# Fitting a minibinder to a Halobacillus HAD family hydrolase

The surface to be covered on this HAD family hydrolase from Halobacillus runs from the C-terminal helix, across a strand, to a long loop, and takes in parts of neighbouring helices. An 87-residue minibinder meets it with two helices and an extended N-terminal segment.

The target sequence is: MEAVIFDLDGTLLDRDATLRRFLTDQYDRHFSHIDEKECFVELFMELDQGGYVSKSEVYDTLQRKFDWLQNAKLLLNEYKTGLKHYCVAYDGVHKMLDGLYGRYKLAVLTNGTSEMQSAHIRALGIEAYFDCILISETEGMKKPEPDLFSRASNRLEVPFQKCVFVGDHPENDIAGAQNVGMKGYWKVNDRYSCAFADEYITHFNHLVFTLQAEERMTG

The starting binder is: MRRRYSVDFTDENLEEFLRKRKEVREIILQYLERKKEAARRLGRKDSKNTRELDKMYRKAFRVYKKEKEQFEEEFDELFDRFFRYED

A model of the two together, with the target as the first chain:
Amino acid sequence: MEAVIFDLDGTLLDRDATLRRFLTDQYDRHFSHIDEKECFVELFMELDQGGYVSKSEVYDTLQRKFDWLQNAKLLLNEYKTGLKHYCVAYDGVHKMLDGLYGRYKLAVLTNGTSEMQSAHIRALGIEAYFDCILISETEGMKKPEPDLFSRASNRLEVPFQKCVFVGDHPENDIAGAQNVGMKGYWKVNDRYSCAFADEYITHFNHLVFTLQAEERMTG
Amino acid sequence: MRRRYSVDFTDENLEEFLRKRKEVREIILQYLERKKEAARRLGRKDSKNTRELDKMYRKAFRVYKKEKEQFEEEFDELFDRFFRYED
């Protein structure tokens, strides 16, 4: 293997932890006089559906559910501009990137807006590890469209067969990568199931070991 | 990024790593089977079943995390033992 391509949300960025930190602070700043924090946070997380529901719709629904919540537009704007301050990586991400840096070409390939995804990558302090970063809005294509994986392979100058894609989503990440001839390594999670992955990632230290063990067996 | 490192595999260390990875893979496959069984029991047509399925998935994930915790610690120890910064 010569390249490792990562999804961002749910793979490098712990999106659920990031959201919970943001929502807890947002609630405490605006609604500390009301004793409904757990209900607010948990309902937000349920309505969000792993990021697939617009936050405008989520906050509008919360405003309809909670009579004390009157400033949905303000809360939405805080989300859009401030979520970056709460970003946390999954355990082992930085150490894993240290282990791959200078040995593999590295990329991020993420579906999302150019502004938010760029800000989140910078907030994690990981931008400098990557030879290229592809964001669906910037590229005008999204996963699992084959042309987006092709663009990543071309920018890295690494053929598909020498690329590993690491992601959390069975269809967008793993099937999408496998469809063009990349290996798909699935980060095990509670939201999805991906029995067809080429390998399973339980912790990012395993990824470093797995890649180096495969080099030894094939070299 | 001023430092990088590699894992130094001997034949013994490689065999140990592959054995541990196989054990964790069995835990992962059991986890996936629990989720598949949950989906089969509850069906897919009822929104109430969707929420209940999510609860069963989270429960299955908690069992998986507990079962793998021992192996995570062992992988961390293996990593620290054979990890080597390249200056």
């Amino acid at each position: 293997m010569e390249a490792v391509i990562f999804d961002l949300d749910g793979t490098l960025l712990d999106r659920d932890a990031t959201l919970r930190r943001f929502l807890t602070d947002q609630y405490d700043r605006h609604f500390s006089h009301i004793d409904e924090k757990e209900c607010f946070v948990e309902l937000f997380m349920e309505l969000d559906q792993g990021g697939y529901v617009s936050k405008s719709e989520v906050y509008d629904t919360l405003q309809r559910k909670f009579d004390w919540l009157q400033n949905a537009k303000l809360l939405l704007n805080e989300y859009k501009t401030g979520l970056k301050h709460y970003c946390v990586a999954y355990d082992g991400v930085h150490k894993m990137l240290d282990g791959l840096y200078g040995r593999y070409k590295l990329a991020v390939l993420t579906n999302g807006t150019s502004e938010m995804q760029s800000a989140h990558i910078r907030a994690l302090g990981i931008e400098a590890y990557f030879d290229c970063i592809l964001i669906s809005e910037t590229e005008g294509m999204k996963k699992p469209e084959p042309d987006l994986f092709s663009r990543a392979s071309n920018r890295l100058e690494v053929p598909f067969q020498k690329c590993v894609f690491v992601g959390d989503h069975p269809e967008n990440d793993i099937a999408g990568a496998q469809n063009v001839g990349m290996k798909g390594y699935w980060k095990v999670n509670d939201r999805y199931s991906c029995a067809f992955a080429d390998e399973y990632i339980t912790h990012f230290n395993h990824l470093v070991f797995t890649l180096q063990a495969e080099e030894r067996m094939t070299g | 990024m001023r430092r990088r490192y590699s894992v130094d595999f001997t034949d013994e260390n490689l065999e140990e790593f592959l054995r541990k990875r196989k054990e964790v893979r069995e835990i992962i496959l059991q986890y996936l089977e629990r989720k598949k069984e949950a989906a089969r029991r509850l069906g897919r047509k009822d929104s109430k079943n969707t929420r209940e399925l999510d609860k069963m998935y989270r429960k299955a994930f908690r069992v998986y995390k507990k079962e793998k915790e021992q192996f995570e610690e062992e992988f961390d120890e293996l990593f620290d033992r054979f990890f080597r910064y390249e200056d």

Every structure and binding effect here is computed, not measured. Each candidate is made from the best design so far, the incumbent, and compared with it. Edits always refer to the binder.

## The target's C-terminal helix and long loop

True or false: D11L boosts affinity for the target? False; predicted affinity goes down. Asp11, in the binder's first helix, forms a salt bridge with target Arg216, whereas uncharged leucine finds no lasting partner. Binder Leu14 also loses its contact with that arginine, so the charge pair probably helps organise this corner. The starting design remains the incumbent.

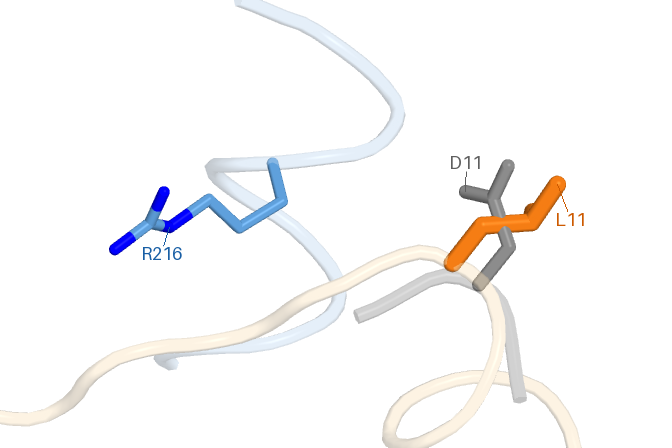
D11L beside target Arg216, with the old side chain in gray, the new one in orange and the target in blue. Each close-up shows one of several predicted models, with close polar atoms joined by dashes; a bond that most other predictions lack is treated as absent in the text.

Is the candidate with K35F, K68Y and E72S an improvement or a regression? A large predicted regression, so none is kept. Binder Lys35, in the first helix, hydrogen-bonds to target Ser193 and the backbone of Tyr192; phenylalanine can only rest against Ser193. In the binder's second helix, Tyr68 gains packing against target Thr202 and His203, while position 72 still only grazes His203. Binder Tyr31 and Tyr64 both leave target Val188. These losses at the loop may outweigh new contacts there from binder Tyr57, but no single edit can be blamed.

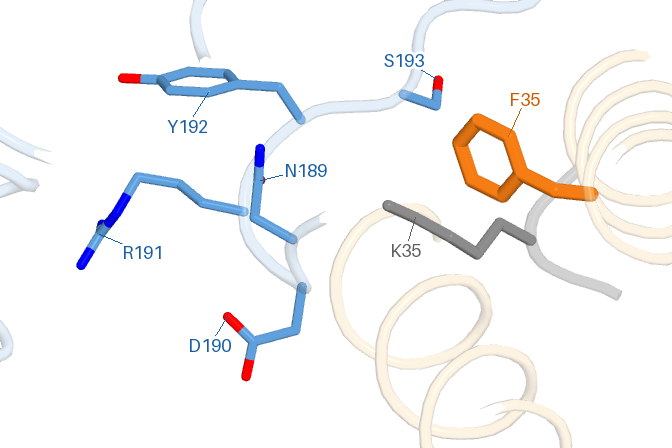
K35F beside the target loop from Asn189 to Ser193.

Could you say whether L32Y, F61Y and E72D together favour binding? They are predicted to be strongly unfavourable, and are dropped. Binder Leu32, in the first helix, nestles among target Trp186, Ser193, Ala195 and Tyr200, and tyrosine keeps only Trp186 and Ser193. In the second helix, Tyr61 retains target Asp190 but gives up Val188 and Asn189. The larger, more polar side chains may fit poorly, at a cost that a new hydrogen bond from binder Asp72 to target Thr202 does not repay.

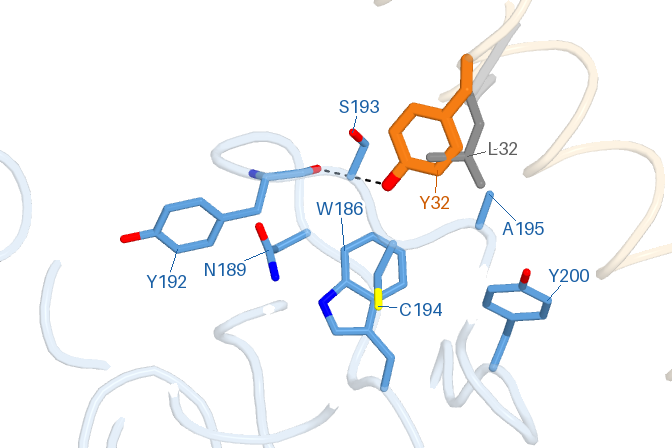
L32Y among target Trp186, Ser193, Ala195 and Tyr200.

## The binder's first strand and the patch around target Phe209

Would choosing Y5V give you a better binder? Yes, a better one by prediction. Tyr5, on the binder's first strand, lies against target Lys95, Asp98 and Gly99 and hydrogen-bonds to the Lys95 backbone. Valine keeps Asp98 and Gly99, and its own backbone bonds to target Arg103. Meanwhile, binder Phe83 reaches target Gly99, and binder Tyr85 bonds to target Asp98. A smaller side chain that suits strands plausibly lets both ends of the binder settle here. This candidate becomes the incumbent.

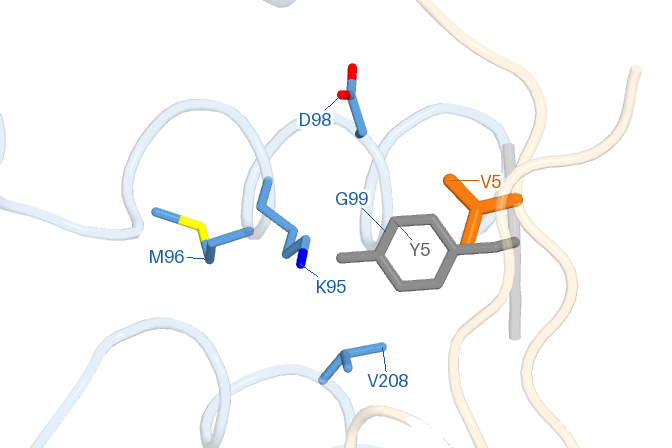
Y5V near target Lys95, Asp98 and Gly99.

Will F9Y, R58M and F82H let the binder engage more strongly? No, far less strongly in the model, and the incumbent stands. At binder loop position 9, tyrosine keeps target Phe209 and the backbone bond to Arg216 but loses Gln212. In the second helix, Met58 gives up a faint contact with target Asp190, and His82 loses the packing of Phe82 against target Phe209. Polar histidine may suit that ring poorly, although binder Ile28 and Tyr31 also leave target Val188.

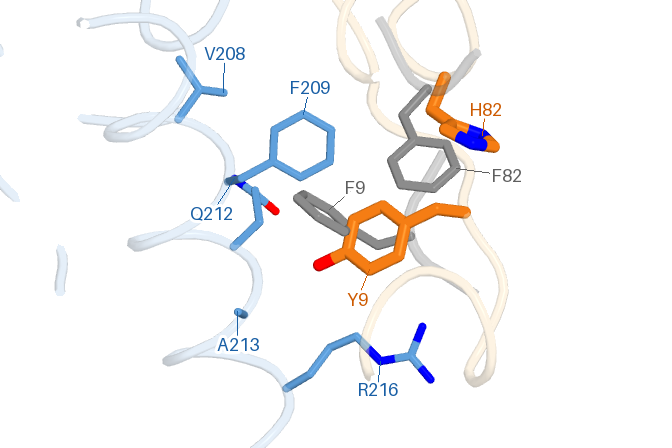
F9Y and F82H around target Phe209, Gln212 and Arg216.

True or false: F82Y on its own raises affinity? False; computed affinity stays about level. Tyrosine meets target Phe209 as phenylalanine does, which suggests that the ring does the work and the hydroxyl adds little. The incumbent keeps Phe82.

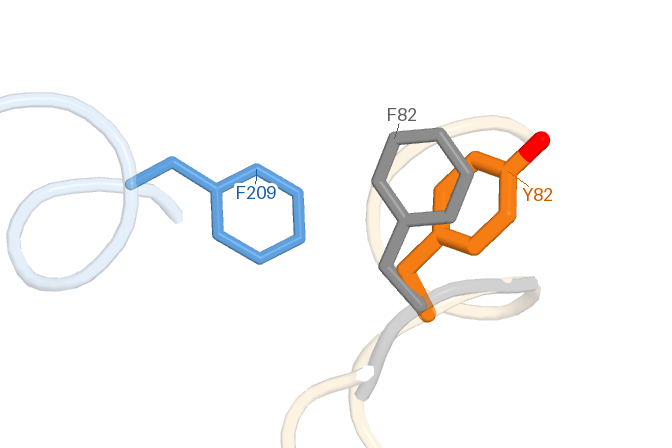
F82Y next to target Phe209.

Do D11N, L14I and Y64W amount to an improvement or a regression? A steep regression in predicted binding, so they are discarded. Neutral Asn11 loses the salt bridge to target Arg216, and Ile14 only brushes that residue, where leucine packs against both it and Ala213. Trp64, in the second helix, keeps its contact with target Val188. The loss around Arg216 echoes D11L, but binder Arg21 also loses its salt bridge to target Glu199, so the cause may be shared.

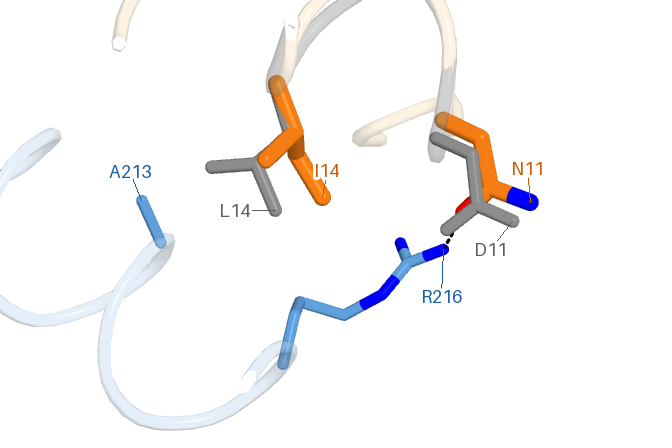
L14I and D11N beside target Ala213 and Arg216.

## Around target His206

Is E72A a favourable edit for binding? No, it is predicted to be very unfavourable, and Glu72 stays. This second-helix glutamate has no stable target contact in the incumbent, while alanine packs against target His203, so the local contacts do not explain the result. Farther away, binder Tyr31 lets go of target Val188 and Asn189, and binder Arg51 loses its salt bridge to target Glu46. The binder may be shifting as a whole.

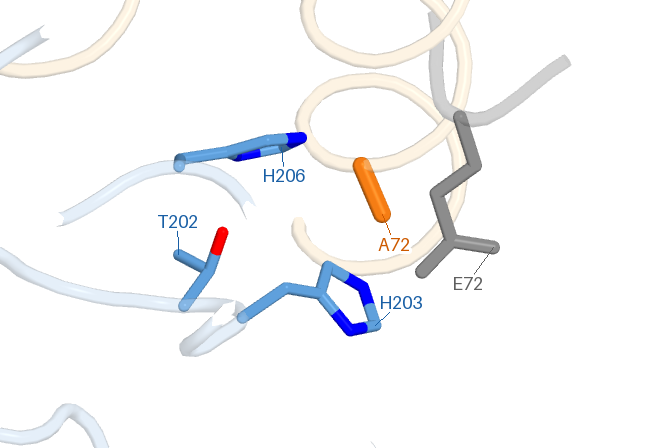
E72A near target Thr202, His203 and His206.

Would F75A give you a better binder than the incumbent? No, a much worse one is expected, and the edit is dropped. Alanine still touches target His206 from the second helix, but the same distant contacts of binder Tyr31 and Arg51 disappear. A bulky side chain at position 75 may act as a spacer that sets how the helices lie.

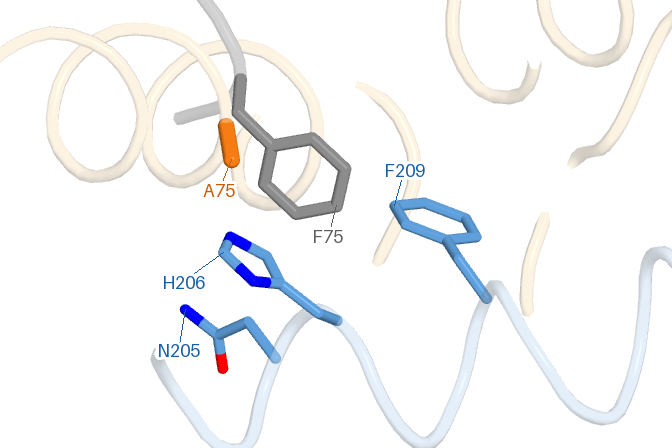
F75A facing target Asn205, His206 and Phe209.

## The binder's N-terminal loop and helical face

Will R2K make the binder hold the target more strongly? No, about as strongly by prediction, so Arg2 remains. In the binder's N-terminal loop, lysine preserves the hydrogen bond to target Tyr101 and the packing against Tyr101, Ala128 and Tyr129, losing only a bond to the Ala128 backbone. Either long, positive side chain seems adequate.

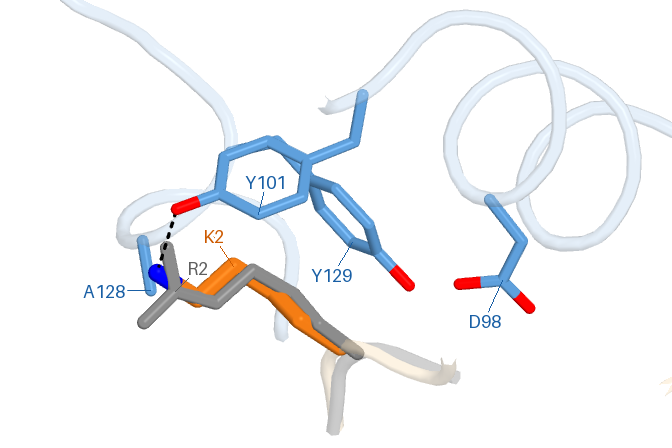
R2K among target Tyr101, Ala128 and Tyr129.

True or false: K35I, R58Y and F79L together increase affinity? False; predicted affinity falls sharply, and none is retained. The candidate cannot be placed reliably on the target, so its contacts are unknown. Isoleucine cannot supply the side-chain hydrogen bonds of binder Lys35, Tyr58 removes a positive charge near target Asp190, and leucine offers less surface than binder Phe79, which spans target Lys95, Asn205 and Phe209. Any of these could contribute.

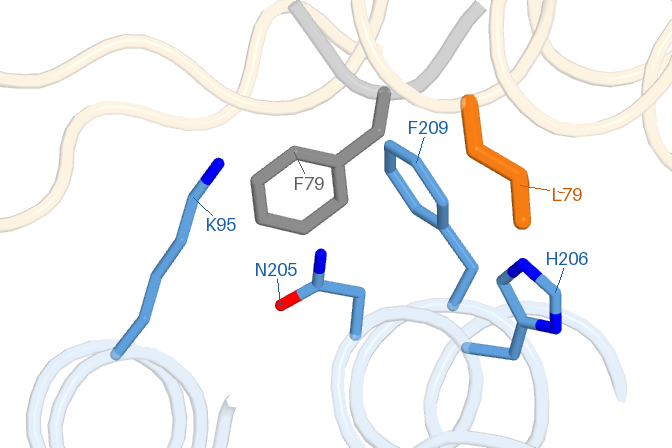
F79L with target Lys95, Asn205 and Phe209.

In terms of binding, is F75W an improvement or a regression? Neither; it is modelled as on par, and the incumbent is unchanged. Tryptophan rests against target His206 just as phenylalanine does. Set beside F75A, this suggests that the position needs some bulk but gains nothing from extra.

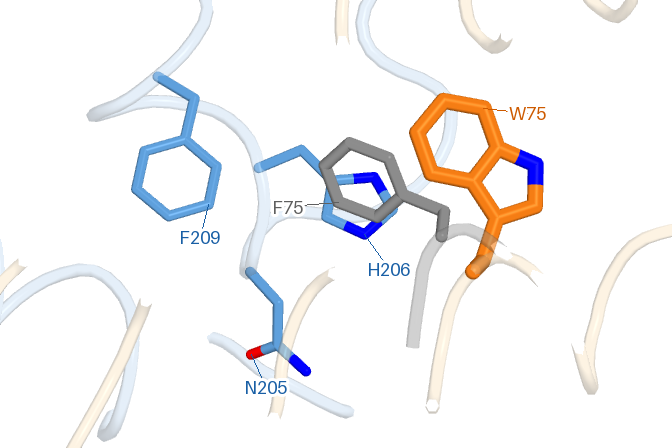
F75W beside target His206, with Asn205 and Phe209 nearby.

Would you call F9L, F17L and K35R favourable as a set? They are neutral in the prediction, and are not carried forward. Both leucines keep target Phe209, but Leu9 loses target Gln212 and Arg216, and Leu17, in the first helix, loses target Thr210 and Ala213. Arg35 trades lysine's hydrogen bonds for bonds to the backbone of target Asp190 and Arg191, and lies along Tyr192 and Ser193. Gains and losses may cancel, or each edit may matter little.

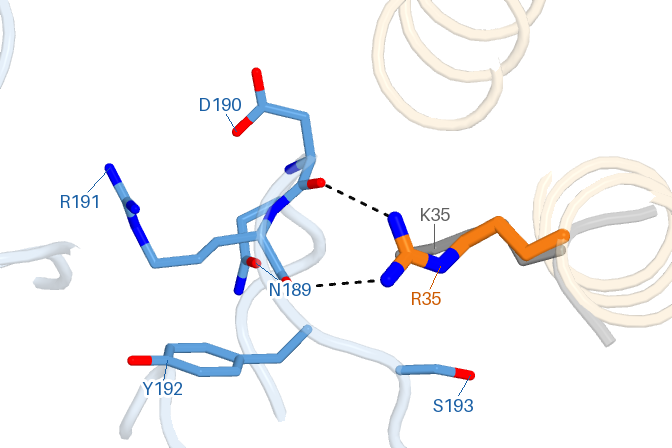
K35R alongside target Asp190, Arg191, Tyr192 and Ser193.

## The edges of the interface

Would picking S6T get you a better binder? No, an equivalent one as computed, so Ser6 stays. Both side chains only skim target Arg103 from the first strand, which probably leaves threonine's extra methyl group little to do.

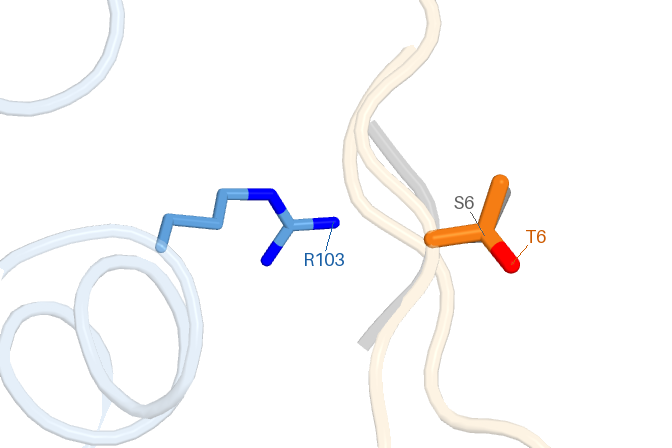
S6T near target Arg103.

Will R3K, K35R and F75M let the binder engage the target more strongly? Yes, more strongly by prediction, and this candidate becomes the incumbent. Lys3, in the N-terminal loop, gives up a marginal contact with target Asp98. Arg35 again bonds to the backbone of target Asp190 and Arg191, a role suited to its branched, hydrogen-donating tip. Flexible Met75 keeps target His206 covered. Elsewhere, binder Val7 reaches target Val208, and binder Glu72 bonds to target Thr202. Arginine may help now that binder Phe9 and Phe17 are intact, but the gain belongs to the edits jointly.

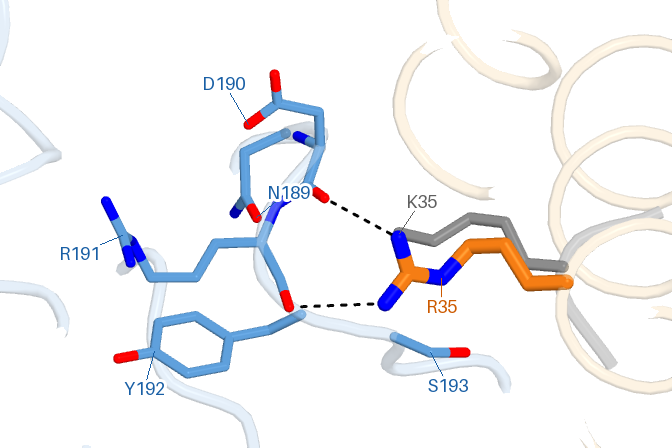
K35R beside target residues Asn189 through Ser193.

True or false: E86L lifts affinity? False; modelled affinity drops a long way, and Glu86 is kept. Neither side chain makes lasting contact from the binder's C-terminal loop, so there is no direct explanation. The effect may be indirect, since binder Val5, Val7 and Tyr31 lose target Arg103, Val208 and Val188, respectively.

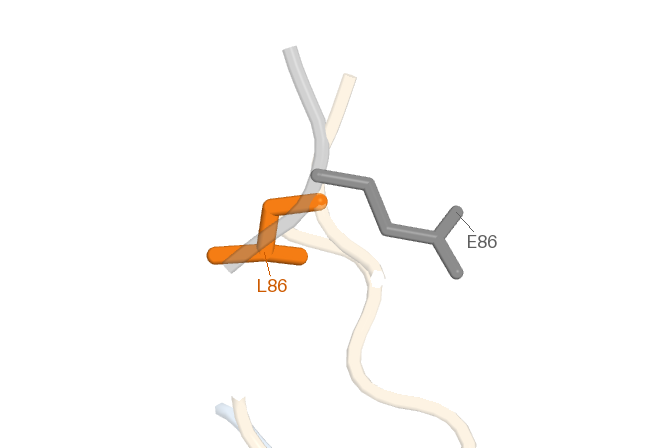
E86L, with no target residue close enough to be drawn.

## The whole interface

The best design overall carries R3K, Y5V, K35R and F75M, and is predicted to bind better than the start.

Its sequence is: MRKRVSVDFTDENLEEFLRKRKEVREIILQYLERRKEAARRLGRKDSKNTRELDKMYRKAFRVYKKEKEQFEEEMDELFDRFFRYED

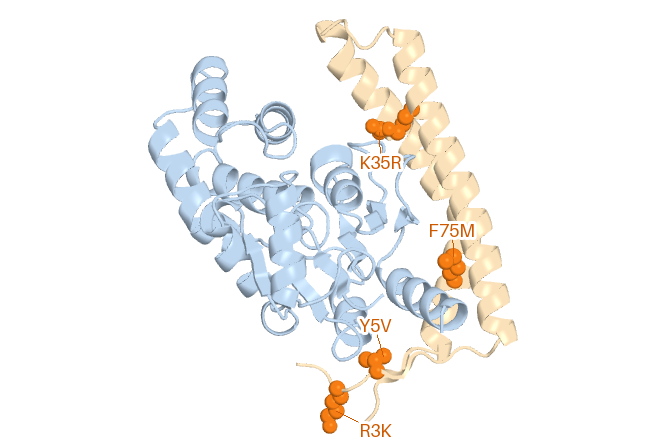
The final complex, with the target in pale blue, the binder in pale orange and the side chains that differ from the start as orange spheres.

Along the target's C-terminal helix, the predictions favour hydrophobic cover. Binder Val7, Phe9, Phe17, Leu78 and Phe79 surround target Phe209, and position 75 needs a substantial side chain against target His206: methionine, phenylalanine or tryptophan, but not alanine. Beside target Asp98 and Gly99, compact valine is preferred to tyrosine at binder position 5.

At the target's strand and long loop, they favour designs that keep the packing of binder Ile28, Tyr31, Leu32, Phe61 and Tyr64, with a positive hydrogen-bond donor, arginine or lysine, at position 35. Loss of the contact between binder Tyr31 and target Val188 recurs in most of the large setbacks. Hydrophobic residues at 35 and tyrosines at 32 and 61 also deserve caution, though they appear only in combined edits.

Finally, the predictions argue against replacing binder Asp11, Glu72 or Glu86 with nonpolar residues, even where the acid shows no steady contact with the target.